Interviewer: The target is the bacterial tRNA (N6-threonylcarbamoyladenosine(37)-N6)-methyltransferase TrmO.

Target sequence: MEQKNTEKFFKLHPVGTVDKKDKSVSLRIHDRYSDALKGLDGFSHAIVLYWFDRNDTPEKRSILQVHPRGNKKNPLTGVFACRAPVRPNLIAMSVCKIRGLEAGVLSIDKIDALDGSPILDIKPYIPAIDSKPEEIRVPDWLKD

Starting binder: GRVPLDEILTEKELDRFIEAYQKSYGSQTAGQLYYIIEDYKKEPPPEEKARDFKKNFDLYMDDVDR

Here is the predicted structure of the unmutated complex.
Amino acid sequence: MEQKNTEKFFKLHPVGTVDKKDKSVSLRIHDRYSDALKGLDGFSHAIVLYWFDRNDTPEKRSILQVHPRGNKKNPLTGVFACRAPVRPNLIAMSVCKIRGLEAGVLSIDKIDALDGSPILDIKPYIPAIDSKPEEIRVPDWLKD
Amino acid sequence: GRVPLDEILTEKELDRFIEAYQKSYGSQTAGQLYYIIEDYKKEPPPEEKARDFKKNFDLYMDDVDR
């Protein structure tokens, strides 16, 4: 009896790039996708999904557990239970304040990303969906 | 050529970065820089990668110092 490989892959296309200058940060969306920004400037905040491209190696994509923040005094933790930039799919997320939108360039306050990081997707921040402030608990290693 | 880590970062810069990273709430930028530093300890990078890294390291540390 022969086992067949039915592994499924999904393709993601970068839609833009993080552009950092000393005084300002912008998300530069490729012309092909710029129509998708229509209406986004009606929101104060956006959820930005981007890629940890400088850590994209098979070795780093195989890492499932780390000591958070490179500190071995923190407990060994699964990558899904922290924001480690080494993980099976190198997806990063930030909530950013929108400053303006002009010609495919979304100006924001800041983003926890390297300059030049490829952008995967943008969603509006919607409090009824994205904010659950009640009953929030975090582990002790995050409180320090 | 390859650029040794001690020609990219001073010992003082590295120490300040590690201290800032350990006190962060999981900064994704700091985490990426940390793993790049670990790579460069094992094998020095080519000059282009060293310049890209140093630009981003300086941007991050400037934010921390602000």
């Amino acid at each position: 009896m022969e086992q067949k490989n039915t592994e499924k892959f999904f393709k993601l296309h970068p839609v833009g790039t993080v552009d950092k200058k000393d005084k300002s940060v912008s998300l530069r969306i490729h012309d092909r996708y710029s129509d998708a920004l229509k209406g986004l400037d009606g929101f104060s905040h956006a959820i930005v999904l981007y890629w940890f491209d400088r850590n994209d190696t098979p070795e780093k994509r195989s890492i499932l557990q780390v000591h958070p923040r490179g500190n071995k005094k923190n407990p060994l933790t699964g990558v899904f239970a922290c924001r480690a930039p080494v993980r099976p799919n190198l997806i990063a997320m930030s909530v950013c304040k929108i400053r303006g939108l002009e010609a495919g360039v979304l100006s924001i306050d800041k983003i926890d990303a390297l300059d030049g990081s490829p952008i995967l997707d943008i969603k509006p921040y919607i409090p009824a969906i994205d904010s659950k402030p009640e009953e929030i608990r975090v582990p002790d290693w995050l409180k320090d | 050529g390859r650029v040794p880590l001690d020609e990219i970062l001073t010992e003082k810069e590295l120490d300040r970065f590690i201290e800032a990273y350990q006190k962060s709430y999981g900064s994704q930028t700091a985490g990426q820089l940390y793993y790049i530093i670990e790579d460069y300890k094992k094998e020095p990078p080519p000059e282009e990668k060293a310049r890209d890294f140093k630009k981003n390291f300086d941007l991050y540390m400037d934010d921390v110092d602000r």

Designer: The structures and effects here all come from prediction, with no binding measured.

Interviewer: Is predicted binding gained or reduced with N56→D/D62→K?

Designer: Reduced, so the starting binder remains our template, the best design so far. Binder N56, in helix 3, hydrogen-bonds to the backbone of target D115. Aspartate trades that bond for a salt bridge with target R54, and K62 pairs with target D22. But the binder's D52 and K55 lose their bridges to R54 and D115, which may cancel the benefit.

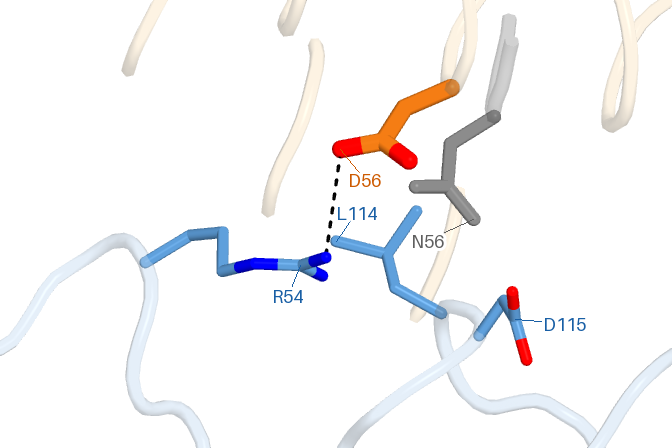
N56→D near target R54, L114 and D115, with the old side chain gray, the new one orange and target residues blue. In every panel, a dashed line is a polar contact in that particular model; the discussion ignores those that don't recur across predictions.

Interviewer: Suppose Y25→G/I36→M were present. Would the modelled binder become poorer?

Designer: No, it is predicted to be better, and becomes the template. The binder's loop residue Y25 lies against target L142 and D144, whereas glycine only grazes R69 and L142. In helix 2, methionine keeps isoleucine's contact with target R54. A more flexible loop or side chain may help the binder settle, but I can't separate the two.

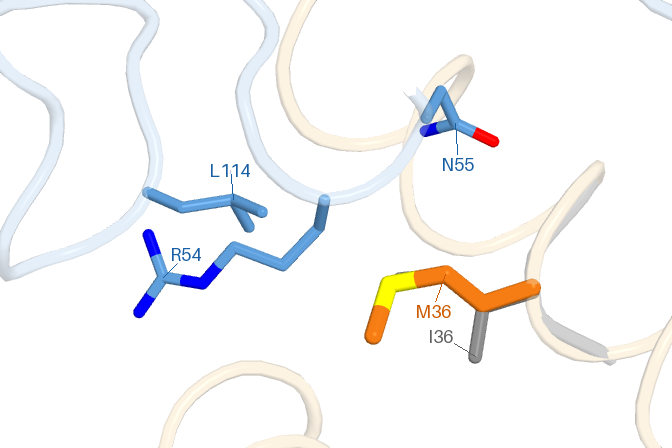
I36→M beside target R54, N55 and L114.

Interviewer: Does T29→A/E38→L leave the target bound more firmly in the model?

Designer: Yes, more firmly by prediction, and both edits carry forward. In binder helix 2, alanine gives up threonine's side-chain hydrogen bonds to target D112 and A113, but keeps its backbone bond to D112 and rests against both. Perhaps close fit matters more than those bonds. Position 38 has no steady target contact before or after, though it could still contribute.

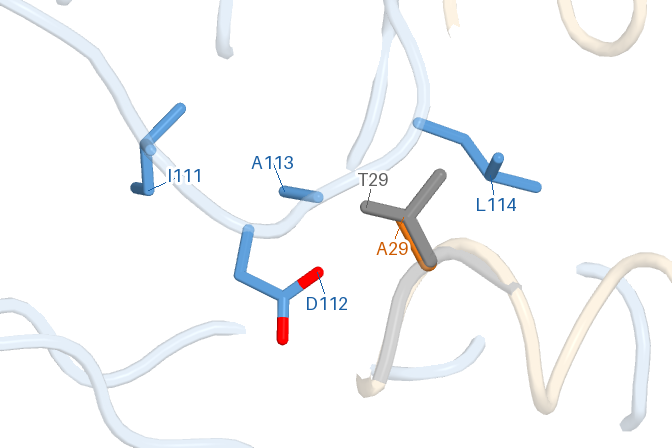
T29→A beside target I111, D112, A113 and L114.

Interviewer: Gain, loss or no change from P44→A/R66→Q?

Designer: Essentially no predicted change, so the template stays. Binder loop position 44 is off the interface with either residue. Glutamine at 66 removes a positive charge near target K23, but any repulsion at the binder's tip seems to matter little.

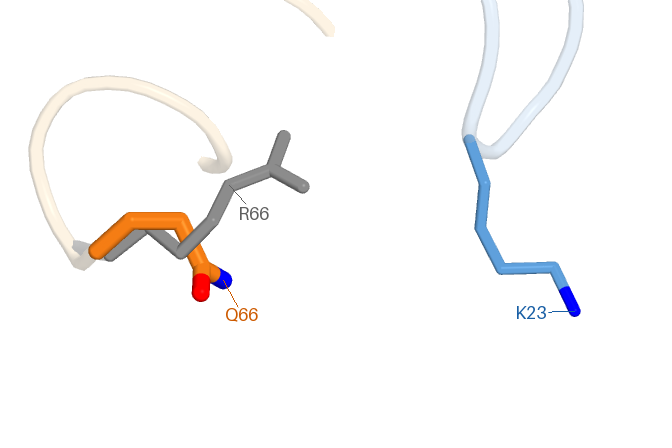
R66→Q near target K23.

Interviewer: Would Y40→F/R51→A be a gain or a loss for binding?

Designer: Neither, the prediction says, and neither edit is kept. They remove a hydroxyl from binder helix 2 and a charge from helix 3, at positions with no lasting hold on the target either way.

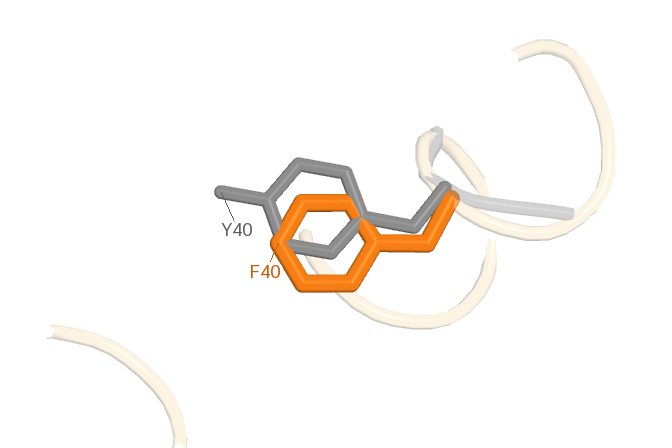
Y40→F, with no target residue close enough to draw.

Interviewer: If the template acquires A29→I/Y35→L, which direction would binding move?

Designer: Sharply downward in the prediction. Binder Y35, in helix 2, lies across target K60, P85 and V86, while leucine only brushes N55, P85 and V86. Isoleucine keeps alanine's contacts with target D112 and A113 but adds branched bulk. Losing the ring's broad surface and crowding position 29 could both contribute.

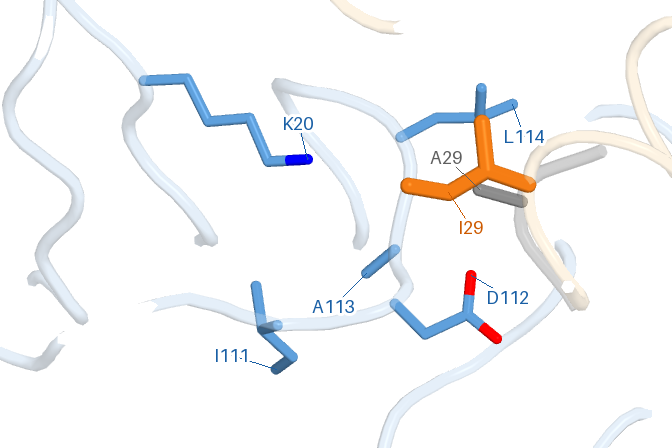
A29→I among target K20, I111, D112, A113 and L114.

Interviewer: With Y34→H/M36→Y, is binding gained or reduced?

Designer: The model has it reduced. Binder Y34, in helix 2, rests on target G70, and the smaller histidine hardly reaches R69 or G70. Tyrosine at 36 still meets target R54, but a rigid ring may fit less well than methionine. Binder Q32 also loses contact with target N55.

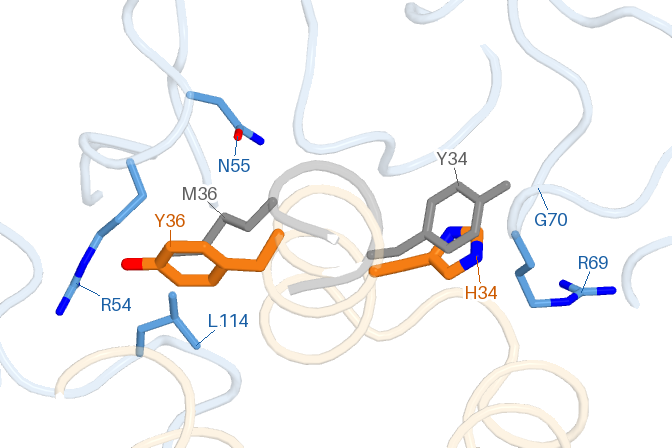
M36→Y and Y34→H with target R54, N55, R69, G70 and L114.

Interviewer: Suppose we had A29→K/L59→E. Would that be a poorer binder?

Designer: Yes, a poorer one is predicted. In binder helix 3, glutamate turns a glancing contact with target K20 into a salt bridge. Lysine at 29 keeps alanine's contacts and adds target L114, but brings its positive charge near that same K20. Repulsion or crowding may outweigh the bridge.

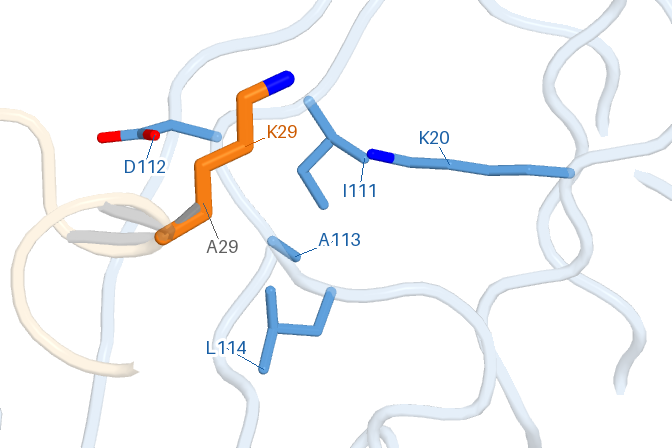
A29→K with target K20, I111, D112, A113 and L114.

Interviewer: I'm curious whether S24→A/L33→Y holds the target more firmly than the template does.

Designer: No, far less firmly in the model. Position 24, in binder helix 1, goes from skimming target R69 to a backbone hydrogen bond with it. Tyrosine at 33, in helix 2, touches target L114 as leucine does. Yet binder A29, Q32 and Y35 lose packing against target A113, N55 and K60 respectively, so the larger ring may displace the helix.

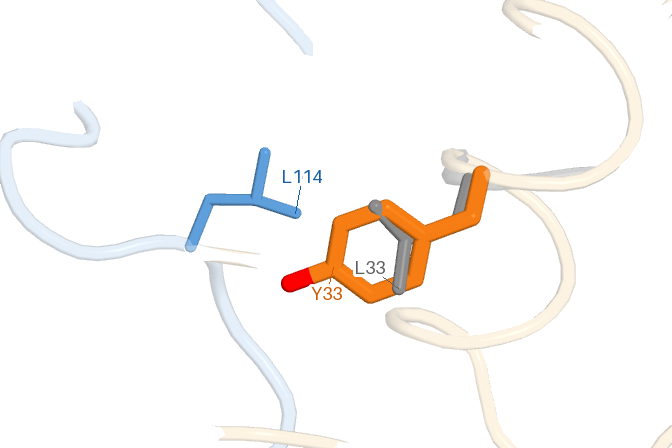
L33→Y against target L114.

Interviewer: Gain, loss or no change from S27→N/Y35→F?

Designer: No real change is computed, and the template stands. Binder loop residue 27 loses its hydrogen bond to target D112, while binder Q28 gains one to target S94. Phenylalanine preserves the packing on target K60, P85 and V86, suggesting that the ring matters more than the hydroxyl.

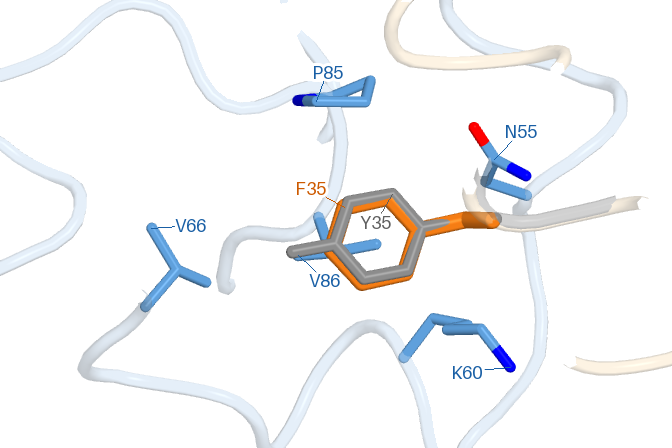
Y35→F with target N55, K60, V66, P85 and V86.

Interviewer: Would Q22→T/A29→K be a gain or a loss?

Designer: A predicted loss. In binder helix 1, threonine keeps glutamine's packing on target N71, while the backbone hydrogen bond moves from target R69 to N71. Lysine at 29 again approaches target K20. Both mutants carrying it fall behind, which casts suspicion on the lysine without isolating it.

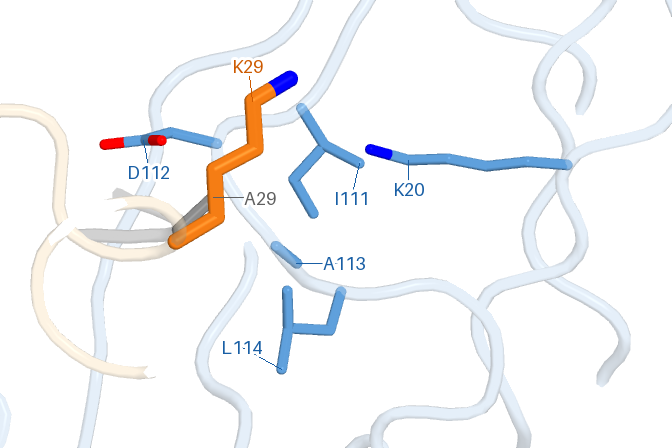
A29→K near target K20, I111, D112, A113 and L114.

Interviewer: Give the template Q32→Y/L33→W. Which way would binding move?

Designer: Far downward, by prediction. In the template, binder Q32 nestles among target F52, N55, P85 and L114, and L33 also meets L114. The mutant has no reliably placed complex, so I can't describe new contacts. Two large neighboring rings may simply not fit.

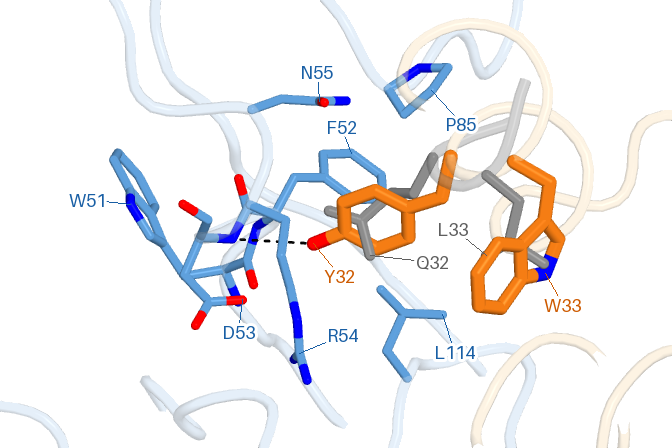
Q32→Y and L33→W with target W51, F52, D53, R54, N55, P85 and L114.

Interviewer: Is binding gained or reduced with N56→K/L59→H?

Designer: Reduced, in the model. Histidine at 59 packs against target K20, which leucine only grazes. Lysine at 56 touches target L114 and D115, but loses asparagine's bond to the D115 backbone and sits near positive R54. Binder K55 loses its bridge too. Mutants with either charge at 56 fare worse, so neutral asparagine may suit this spot between opposite charges.

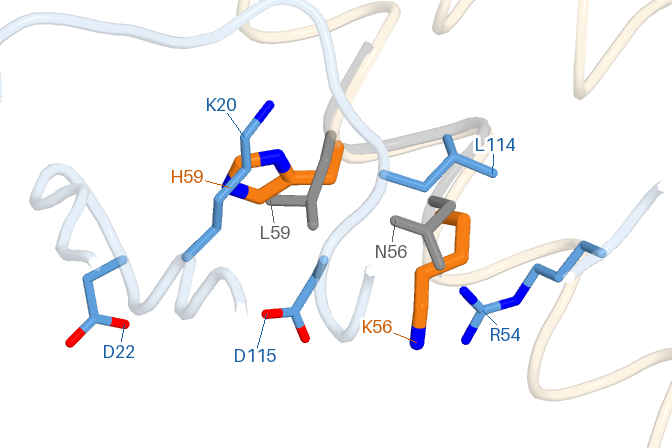
N56→K and L59→H with target K20, D22, R54, L114 and D115.

Interviewer: Suppose A30→I/M36→E were present. Would the binder be poorer?

Designer: Yes, much poorer by prediction. Glutamate keeps methionine's packing on target R54 and adds a salt bridge, while binder position 30, in helix 2, loses its faint contact with target D112. Meanwhile binder K55 and N56 lose their grip on target D115, and N56 leaves L114. That disturbance of helix 3 may cost more than the bridge supplies.

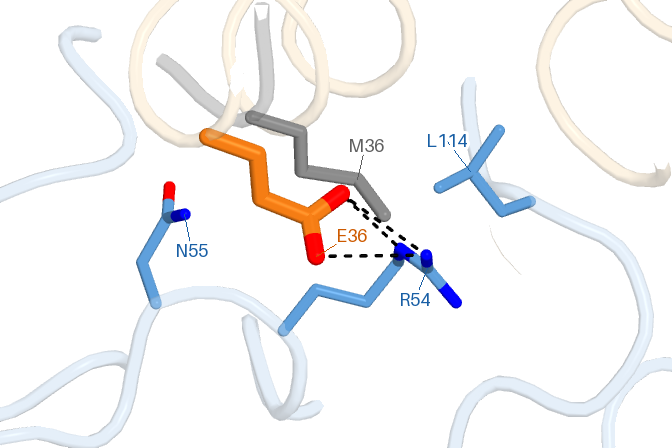
M36→E beside target R54, N55 and L114.

Interviewer: Does Q22→P/M36→I leave the target bound more firmly?

Designer: No, less firmly is the prediction. Proline, which often strains helices, loses the backbone bond to target R69 and scarcely meets N71. Restoring isoleucine at binder position 36 keeps the contact with target R54. This fits a preference for methionine, but proline alone could explain it.

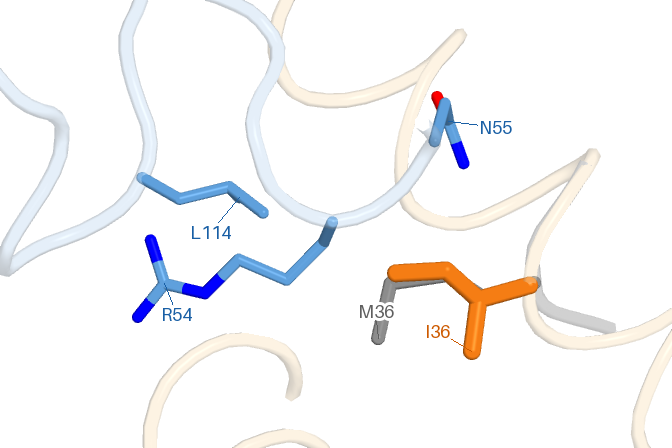
M36→I beside target R54, N55 and L114.

Interviewer: Gain, loss or no change from Y21→N/D39→N?

Designer: A computed loss. In binder helix 1, the Y21 ring lies against target R69, and asparagine substitutes a hydrogen bond to its backbone. In helix 2, neutralizing D39 removes the salt bridge with target K60. Either sacrifice could be responsible.

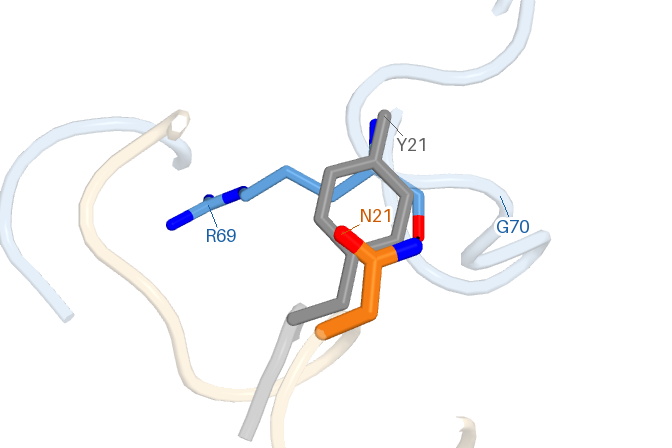
Y21→N near target R69 and G70.

Interviewer: Would A29→V/R66→Q be a gain or a loss?

Designer: A loss, in the prediction. R66→Q again removes the charge near target K23 and appeared harmless earlier, so valine is the likelier cause. It keeps alanine's contacts with target D112 and A113, but binder Q32 and Y35 lose packing on target N55 and K60. Even modest extra bulk may shift helix 2.

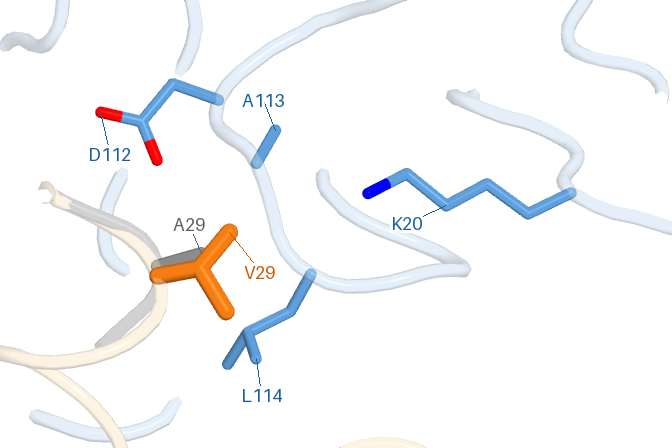
A29→V with target K20, D112, A113 and L114.

Interviewer: If the template acquires G25→N/K55→H, where does binding go?

Designer: Probably nowhere; the prediction stays about flat and the template is unchanged. Asparagine in the binder loop skims target R69 and L142 just as glycine does, so glycine seems dispensable. In helix 3, histidine replaces lysine's salt bridge to target D115 with a hydrogen bond and packing, apparently a fair exchange.

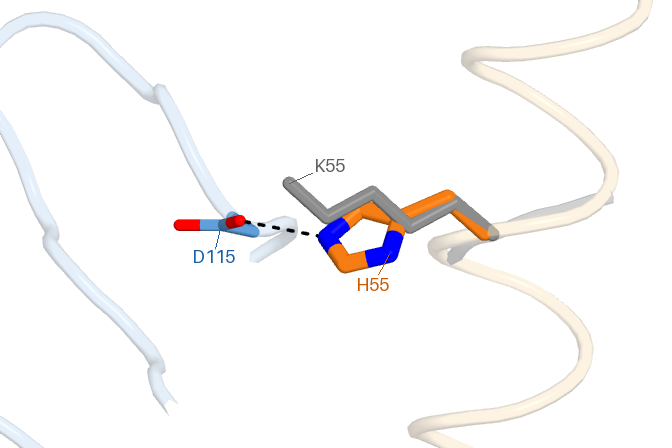
K55→H beside target D115.

Interviewer: Which design is best overall?

Designer: The one carrying Y25→G/T29→A/I36→M/E38→L. It is predicted to bind far better than the starting binder, with a confidently modelled interface.

Final binder: GRVPLDEILTEKELDRFIEAYQKSGGSQAAGQLYYMILDYKKEPPPEEKARDFKKNFDLYMDDVDR

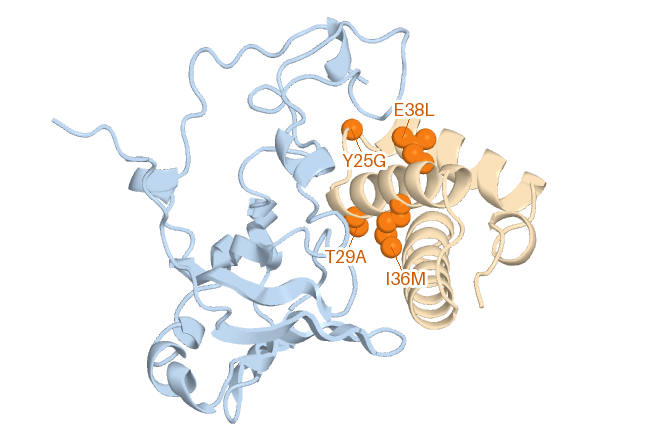
The final complex, with the target pale blue, the binder pale orange and side chains that differ from the start as orange spheres.

Interviewer: What does this target want from a binder?

Designer: The predictions favor a closely seated helix 2, though paired edits make single-position preferences inferences. Binder Q28, never varied, hydrogen-bonds to target Y50, R83 and the M93 backbone. Beside it, the favored pattern is small alanine at 29 against target D112 and A113, with Q32 and L33 against target L114. Binder position 35 suits tyrosine or phenylalanine over target K60, P85 and V86, and 36 suits flexible, uncharged methionine beside target R54.

Around that core, the predictions favor keeping binder Y21 and Q22 at target R69 and N71, Y34 on target G70, and the acids D39 and D52 opposite target K60 and R54. Target D115 seems best served by lysine or histidine at binder position 55 and neutral asparagine at 56, while 25 accepts glycine or asparagine.

They discourage branched or positive residues at binder position 29, large rings at 32 and 33, losing the ring at 35, and new salt bridges that come at the expense of existing contacts.